# Side-chain swaps in a minibinder against a gluconate 2-dehydrogenase subunit 3 family protein

The starting design was a 94-residue minibinder that rested mainly its first and third helices against the target, a gluconate 2-dehydrogenase subunit 3 family protein from Bacillota. Nothing here was measured; every structure and outcome was computed.

Target sequence: MKWGFLMESLQSIAFQALTPEEALTLVAVMRRIVPHTHPTLIEAIWLTAQSYDARLVDQVFLRQEVRSKLRELNLHSQKTFGQAFSDLEPDQQDTLLRGIEDTPFFQNLINATISDFYNRHAVWEVIGYPGLEQRDGAGYLNKGFDHLPWD

Starting binder sequence: SDDDDIDDSDLTNPRSRAGQLFKLIILLIGGHLHILLAEEKGVDTAEFRARLERYRQRVRALGRETDPARFSAGVEEAQAMLWKIVPDILRAAR

Folding the sequences together gives this model.
Amino acid sequence: MKWGFLMESLQSIAFQALTPEEALTLVAVMRRIVPHTHPTLIEAIWLTAQSYDARLVDQVFLRQEVRSKLRELNLHSQKTFGQAFSDLEPDQQDTLLRGIEDTPFFQNLINATISDFYNRHAVWEVIGYPGLEQRDGAGYLNKGFDHLPWD
Amino acid sequence: SDDDDIDDSDLTNPRSRAGQLFKLIILLIGGHLHILLAEEKGVDTAEFRARLERYRQRVRALGRETDPARFSAGVEEAQAMLWKIVPDILRAAR
């Protein structure tokens, strides 16, 4: 799949509790939490965001807080850099996230992102499924570990 | 588990014993990938690697745990370790 087609397909993913702008902000934050560049992993990040959005439908107070924090982040982005958070360069995004890294909102979002993303079958297929690239036929997964560590 | 409908060797079933161990191994690989990303940014990761090694040893011990209740509790504890390690790596890399 070409990059342009991937982005167009991902942008069509439906969100239930968040507006399109809030959803783009959420995805951009999650991409900074799990900053993988593999297309399958990028798609998994969008699906992780969709799953998080679905949880907000059932949790009114969490929904109100998350929507408020995403909007606040976007307002900060506009004030500081003149662009929406999702349009910023990664270093600019990281600058803003450093300002909220100790908040319960961001810490809870990290935990929700990691627990969902690394629990996805598609992610398992890329990073841990038999037949993924090995050191001797190698991709990036084995560069710092020659094999799984207890073999 | 005494549930006859769950195949404990099914790596793809997140409720099976093998599936839970596999998930912990996936998280180990994920933790290592986050360390590599931080090292590319010049972060000193020696302490993170030591913490990840402790996680790996905990997962290895769970592979030998035969009591279902201690196994379930150990899975939750191991996941909690990684959930603290990865955010700390991300903070150091930001």

On binder helix 1, Phe22 and Ile26 lay against target Trp124, Ile25 and Leu28 met the target's Leu148 to Trp150 loop, and His34 hydrogen-bonded to target Tyr118. Helix 3 covered target Ile110, Ile114 and Ser115, while binder Arg91 and Arg94 formed salt bridges with target Asp102 and Glu101, respectively.

Each mutant was built from and compared with the best design so far, called the template. All swaps were in the binder.

## Mutant 1

Phe22 to Val, His34 to Phe and Arg49 to Met came together. Phe22 had touched target Trp124, His34 had met target Val34 and Tyr118, and Arg49 on helix 2 had no lasting partner. The trio seemed to diminish predicted affinity sharply.

No reliable bound arrangement emerged, and the template stayed. Phenylalanine cannot make histidine's hydrogen bond to target Tyr118, but no single swap can be blamed.

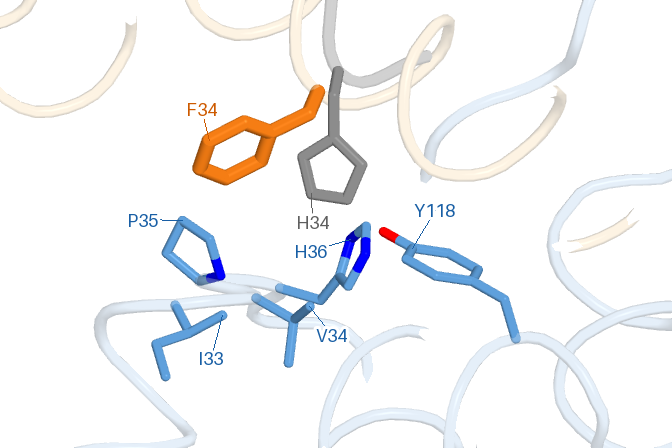
His34 to Phe near target Val34 and Tyr118, with the old side chain gray, the new one orange and target residues blue. Only one of the repeated predictions is pictured each time, with dashes for its possible hydrogen bonds; the text goes by what most predictions agree on, which may be fewer bonds.

## Mutant 2

Leu90 to Tyr changed a helix 3 residue that had leaned on target Ile33. Versus the template, this mutant was predicted to bind worse.

It could not be placed with confidence and was set aside. A larger ring with a polar tip may fit poorly on this nonpolar patch.

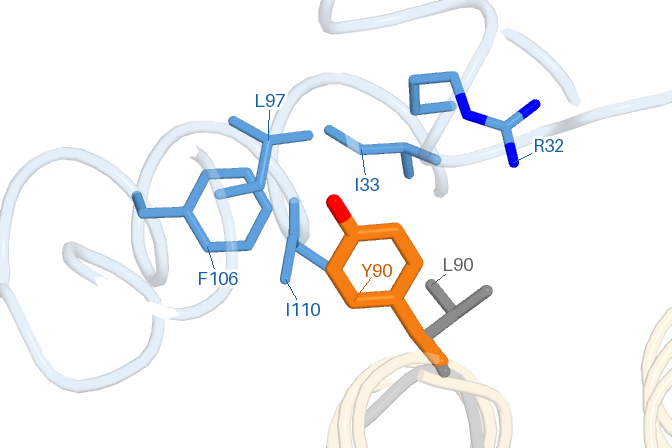
Leu90 to Tyr, overlaid on the template's pose, near target Ile33, Leu97 and Phe106.

## Mutant 3

Leu33 to Ala shortened a helix 1 side chain that had touched target His36 and Ile127. In the prediction, this swap probably improved binding by a large margin, and the mutant became the template.

Ala33 sat against target Tyr118. Binder Phe22, Ile25 and Ile29 gained contacts with target Gly137, Pro149 and Tyr129, respectively, while binder His34 lost target Val34. Leucine may have propped the surfaces apart, whereas a small, helix-friendly alanine let its neighbors settle in.

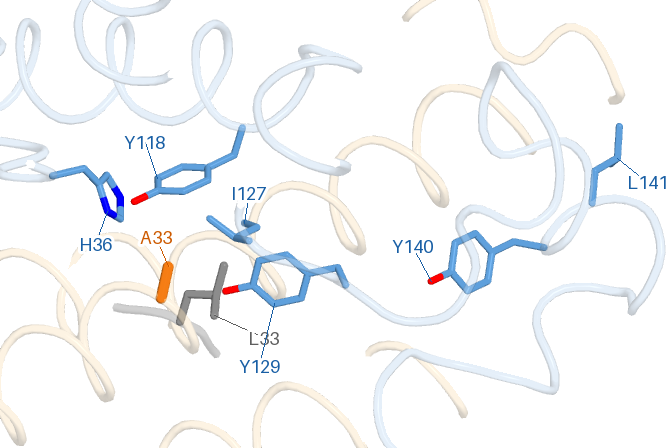
Leu33 to Ala near target His36, Tyr118 and Ile127.

## Mutant 4

His32 to Met replaced a helix 1 ring lying against target Trp150. Given this swap, computed binding stayed about level, so the template was kept.

Methionine met the same tryptophan, with a few contacts traded elsewhere. The broad indole ring apparently accepted a flexible chain as readily as another ring.

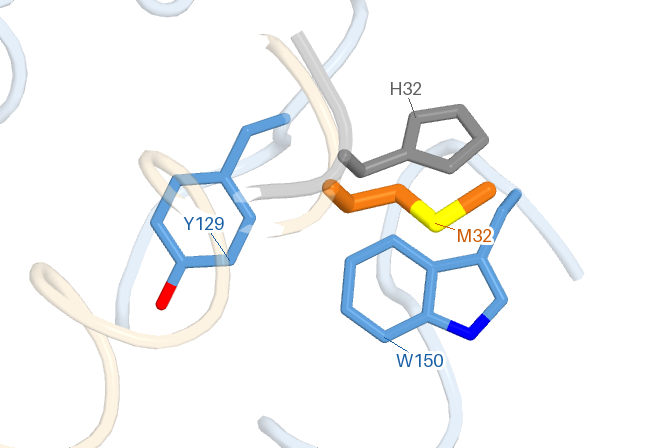
His32 to Met beside target Tyr129 and Trp150.

## Mutant 5

Ile26 to Met and Leu27 to Phe on helix 1 accompanied Arg60 to Gly on helix 2. Ile26 had touched target Tyr118 and Asn119, and Leu27 had grazed target Ile114 and Ser115. Arg60 had engaged the target's Asp146 backbone, Leu148 and, through a salt bridge, Asp151. Against the target, the modelled variant performed far worse than the template and was dropped.

The binder shifted. Met26 also reached target Trp124 and Phe27 met target Asn111 and Ile114, but Gly60 only brushed target Phe145. The lost salt bridge, glycine's tendency to loosen helices and the reshaped helix 1 could each have contributed.

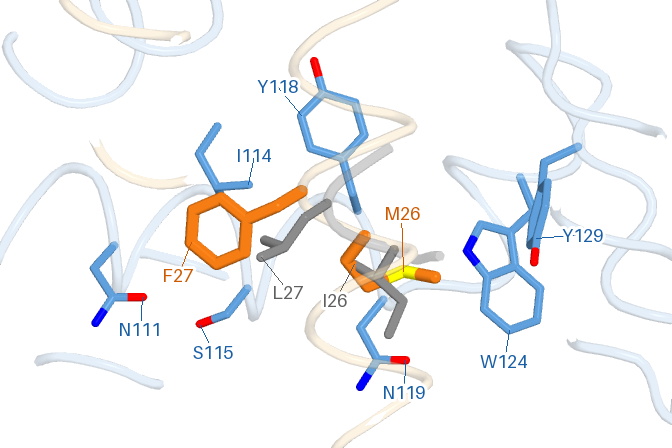
Ile26 to Met and Leu27 to Phe near target Asn111, Ile114, Tyr118 and Trp124.

## Mutant 6

Phe22 to Arg on helix 1 joined Trp83 to Val and Pro87 to Leu on helix 3. Phe22 had touched target Trp124, Asp136 and Gly137; Trp83, target Asn111 and Ile114; and Pro87, target Ile110. The combination seemed to enhance predicted affinity, and all three swaps entered the template.

Arg22 hydrogen-bonded to target Asn119, Val83 nestled against target Gln107, Ile110 and Asn111, and Leu87 met target Glu101 and Ile110. Binder Lys23 also gained a hydrogen bond to target Asn111. New polar bonds, less bulk at 83 and a helix freed of proline are all plausible reasons, though none was tested alone.

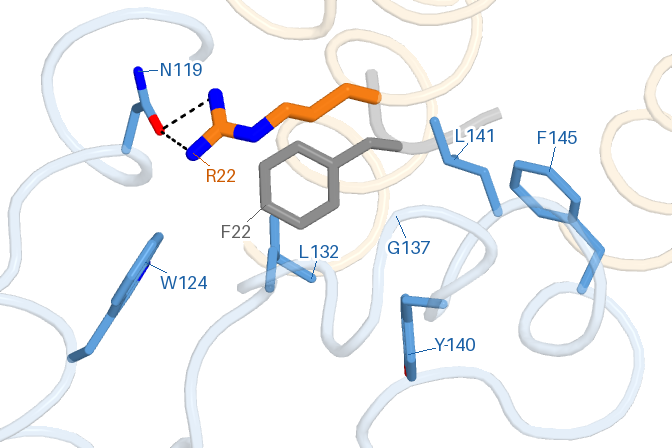
Phe22 to Arg near target Asn119, Trp124 and Gly137.

## Mutant 7

This mutant combined Ile26 to His, Gly30 to Gln and Leu87 to His. Ile26 had rested on target Ser115, Tyr118 and Asn119, Gly30 on helix 1 had skimmed target Ile114 and Tyr118, and Leu87 had met target Glu101 and Ile110. Versus the template, it was expected to bind far worse.

It had no dependable placement and was discarded. Burying polar groups costs them their bonds to water, and glutamine may have lacked room, but both explanations are inferences.

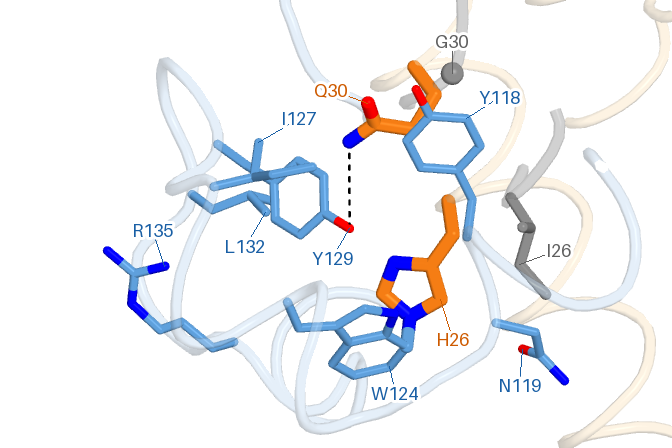
Ile26 to His and Gly30 to Gln near target Tyr118, Asn119 and Trp124.

## Mutant 8

Ile25 to Leu moved the branch point of a helix 1 side chain touching target Tyr140, Phe145, Leu148 and Pro149. The swap probably made no real difference to modelled binding, and isoleucine stayed.

Leu25 met target Leu141 and Phe145, suggesting that these nonpolar residues could accommodate either shape.

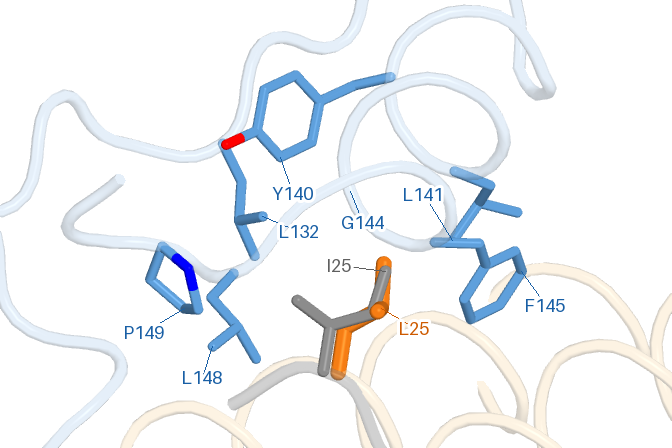
Ile25 to Leu among target Tyr140, Leu141, Phe145 and Leu148.

## Mutant 9

Lys23 to Tyr altered a helix 1 residue that had hydrogen-bonded to target Asn111 and touched target Ser115. With tyrosine there, predicted binding held roughly steady, leaving the template unchanged.

Tyr23 kept both interactions, although binder Gln79 went from hydrogen-bonding target Asn111 to simply touching it. Lysine's charge therefore appeared dispensable.

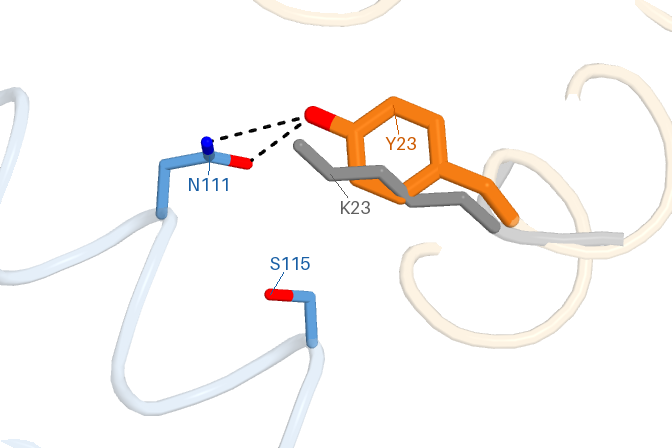
Lys23 to Tyr beside target Asn111 and Ser115.

## Mutant 10

His34 to Ser removed a helix 1 ring that had hydrogen-bonded to the backbone of target Ile33 and lain against target Ile114 and Tyr118. The variant was predicted to perform on par with the template and was not adopted.

Ser34 only grazed target Ile114. Binder Leu87 gained target Phe106 and Gln107, which may have compensated, or the histidine may have contributed less than its contacts suggested.

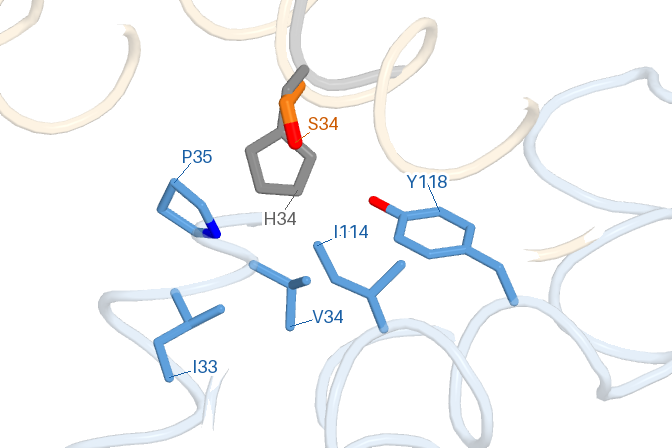
His34 to Ser near target Ile33, Ile114 and Tyr118.

## Mutant 11

Arg91 to Asn neutralized a helix 3 residue that had formed salt bridges with target Glu101 and Asp102. The swap seemed to leave computed affinity intact, and the template kept arginine.

Asn91 hydrogen-bonded to target Glu101. Salt bridges open to water often add little net stability, so a neutral bond may have sufficed.

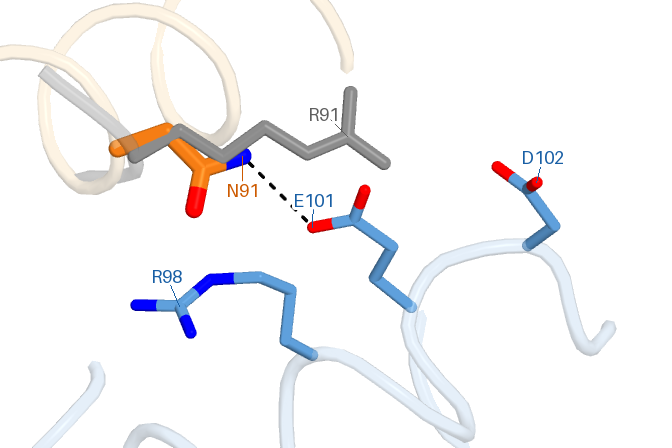
Arg91 to Asn near target Arg98, Glu101 and Asp102.

## Mutant 12

Leu27 to Met, Leu28 to Phe and His34 to Leu all fell on helix 1. Leu27 had touched target Ile114 and Ser115; Leu28, target Leu148; and His34, target Ile33, Ile114 and Tyr118. Versus the template, the modelled mutant bound about equally well and was not carried forward.

Met27 added target Asn111 and Phe28 added target Phe145, while Leu34 made only glancing contacts, without the hydrogen bond. Gains and losses may have cancelled.

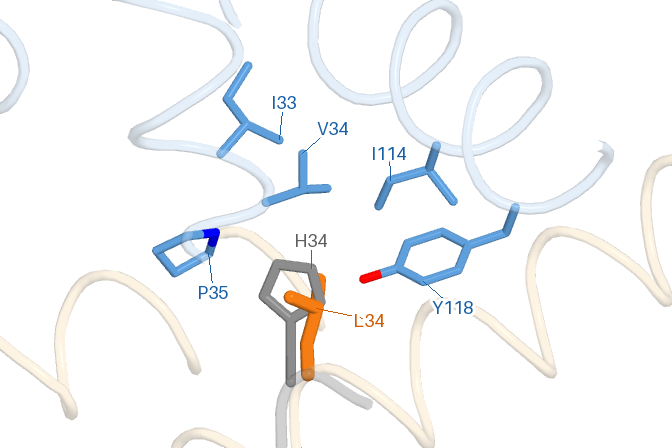
His34 to Leu near target Ile33, Pro35, Ile114 and Tyr118.

## Mutant 13

Lys23 to Arg and His32 to Ile came with Arg56 to Lys on helix 2. Lys23 had engaged target Asn111 and Ser115; His32, target Trp150; and Arg56, target Leu148 and Asp151. Together they probably made little difference to predicted binding, so the template stood.

Arg23 hydrogen-bonded to both target Asn111 and Ser115, Ile32 still met target Trp150, and Lys56 lost target Leu148 but kept the salt bridge to target Asp151. Each replacement apparently preserved its predecessor's main role.

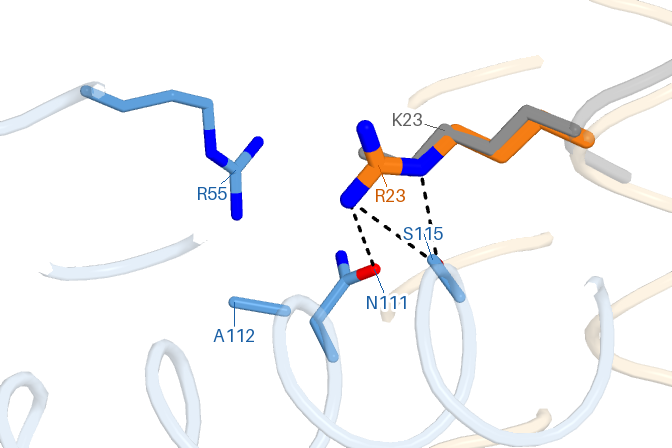
Lys23 to Arg near target Asn111 and Ser115.

## Mutant 14

Two loop swaps, Leu11 to Met and Arg15 to Asn, accompanied His32 to Arg. Leu11 had touched target Leu141, Arg15 had no consistent partner, and His32 had met target Trp150. Given these swaps, expected binding stayed about level, and none was kept.

Met11 and Arg32 retained the same partners and Asn15 remained unengaged, which likely explains the even result.

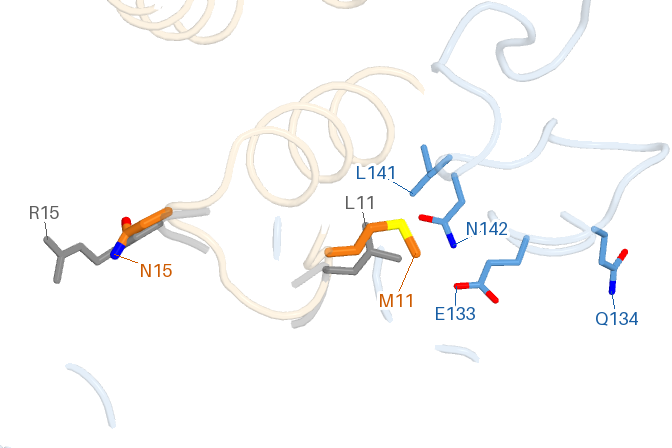
Leu11 to Met and Arg15 to Asn near target Gln134 and Leu141.

## Mutant 15

Val83 to His changed the helix 3 residue seated against target Gln107, Ile110 and Asn111. Against the target, this variant was predicted to perform worse than the template, so valine stayed.

His83 kept only target Ile110. Binder Lys23 and Gln79 both lost their hydrogen bonds to target Asn111, and binder Val86 lost target Ile110. The larger, polar ring probably disturbed a cluster that compact valine had allowed to form.

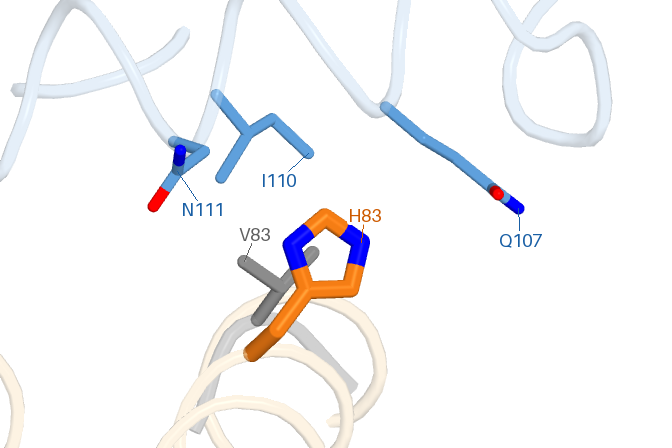
Val83 to His beside target Gln107, Ile110 and Asn111.

## Mutant 16

Leu21 to Ala and Ile25 to Ser on helix 1 joined Arg56 to Lys. Leu21 had touched target Phe145; Ile25, target Tyr140, Phe145, Leu148 and Pro149; and Arg56, target Leu148 and Asp151. The set seemed to leave predicted affinity about intact, and the template remained.

Ala21 brushed target Tyr140 and Phe145, Ser25 rested on both, and Lys56 paired with target Asp151. The contacts do not explain why losing so much nonpolar packing cost so little.

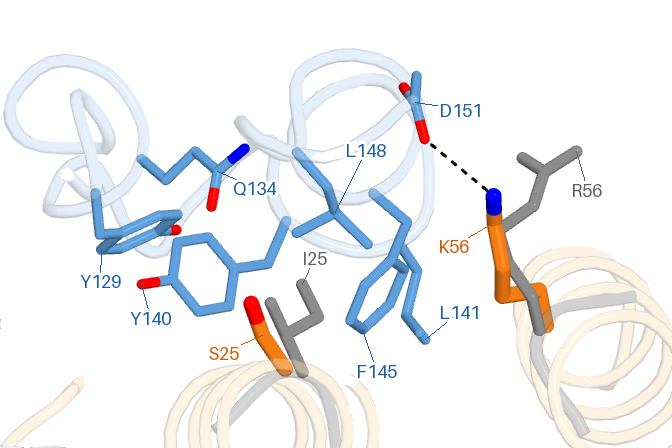
Ile25 to Ser and Arg56 to Lys near target Tyr140, Phe145 and Asp151.

## The best design and what the target wants

Mutant 6 was the overall best, predicted to bind far better than the start. It carried Phe22 to Arg, Leu33 to Ala, Trp83 to Val and Pro87 to Leu.

Final binder sequence: SDDDDIDDSDLTNPRSRAGQLRKLIILLIGGHAHILLAEEKGVDTAEFRARLERYRQRVRALGRETDPARFSAGVEEAQAMLVKIVLDILRAAR

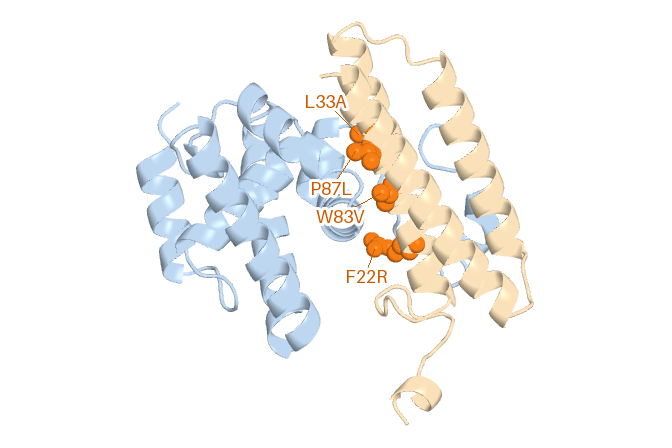
The final complex, with the target pale blue, the binder pale orange and side chains that differ from the start as orange spheres.

The predictions favor a closely fitting, mostly nonpolar face against the target helix bearing Ile110, Ile114 and Tyr118. On binder helix 1, the clearest preference is for a small residue at 33, with Ile26 and Gly30 retained nearby. On helix 3, they favor compact valine at 83 and leucine at 90. Binder Arg22, bonding to target Asn119, and Leu87 are supported only as part of a group.

The predictions are more permissive elsewhere on the binder. Position 23 accepted several hydrogen-bonding partners for target Asn111, 32 took varied side chains against target Trp150, and 56 took arginine or lysine opposite target Asp151. Positions 21, 25, 34 and 91 tolerated smaller residues.

They disfavor leucine at 33, histidine at 83 and tyrosine at 90. With less certainty, because these swaps came in groups, they also argue against polar replacements at 26, 30 and 87, phenylalanine at 27 or 34, and glycine at 60.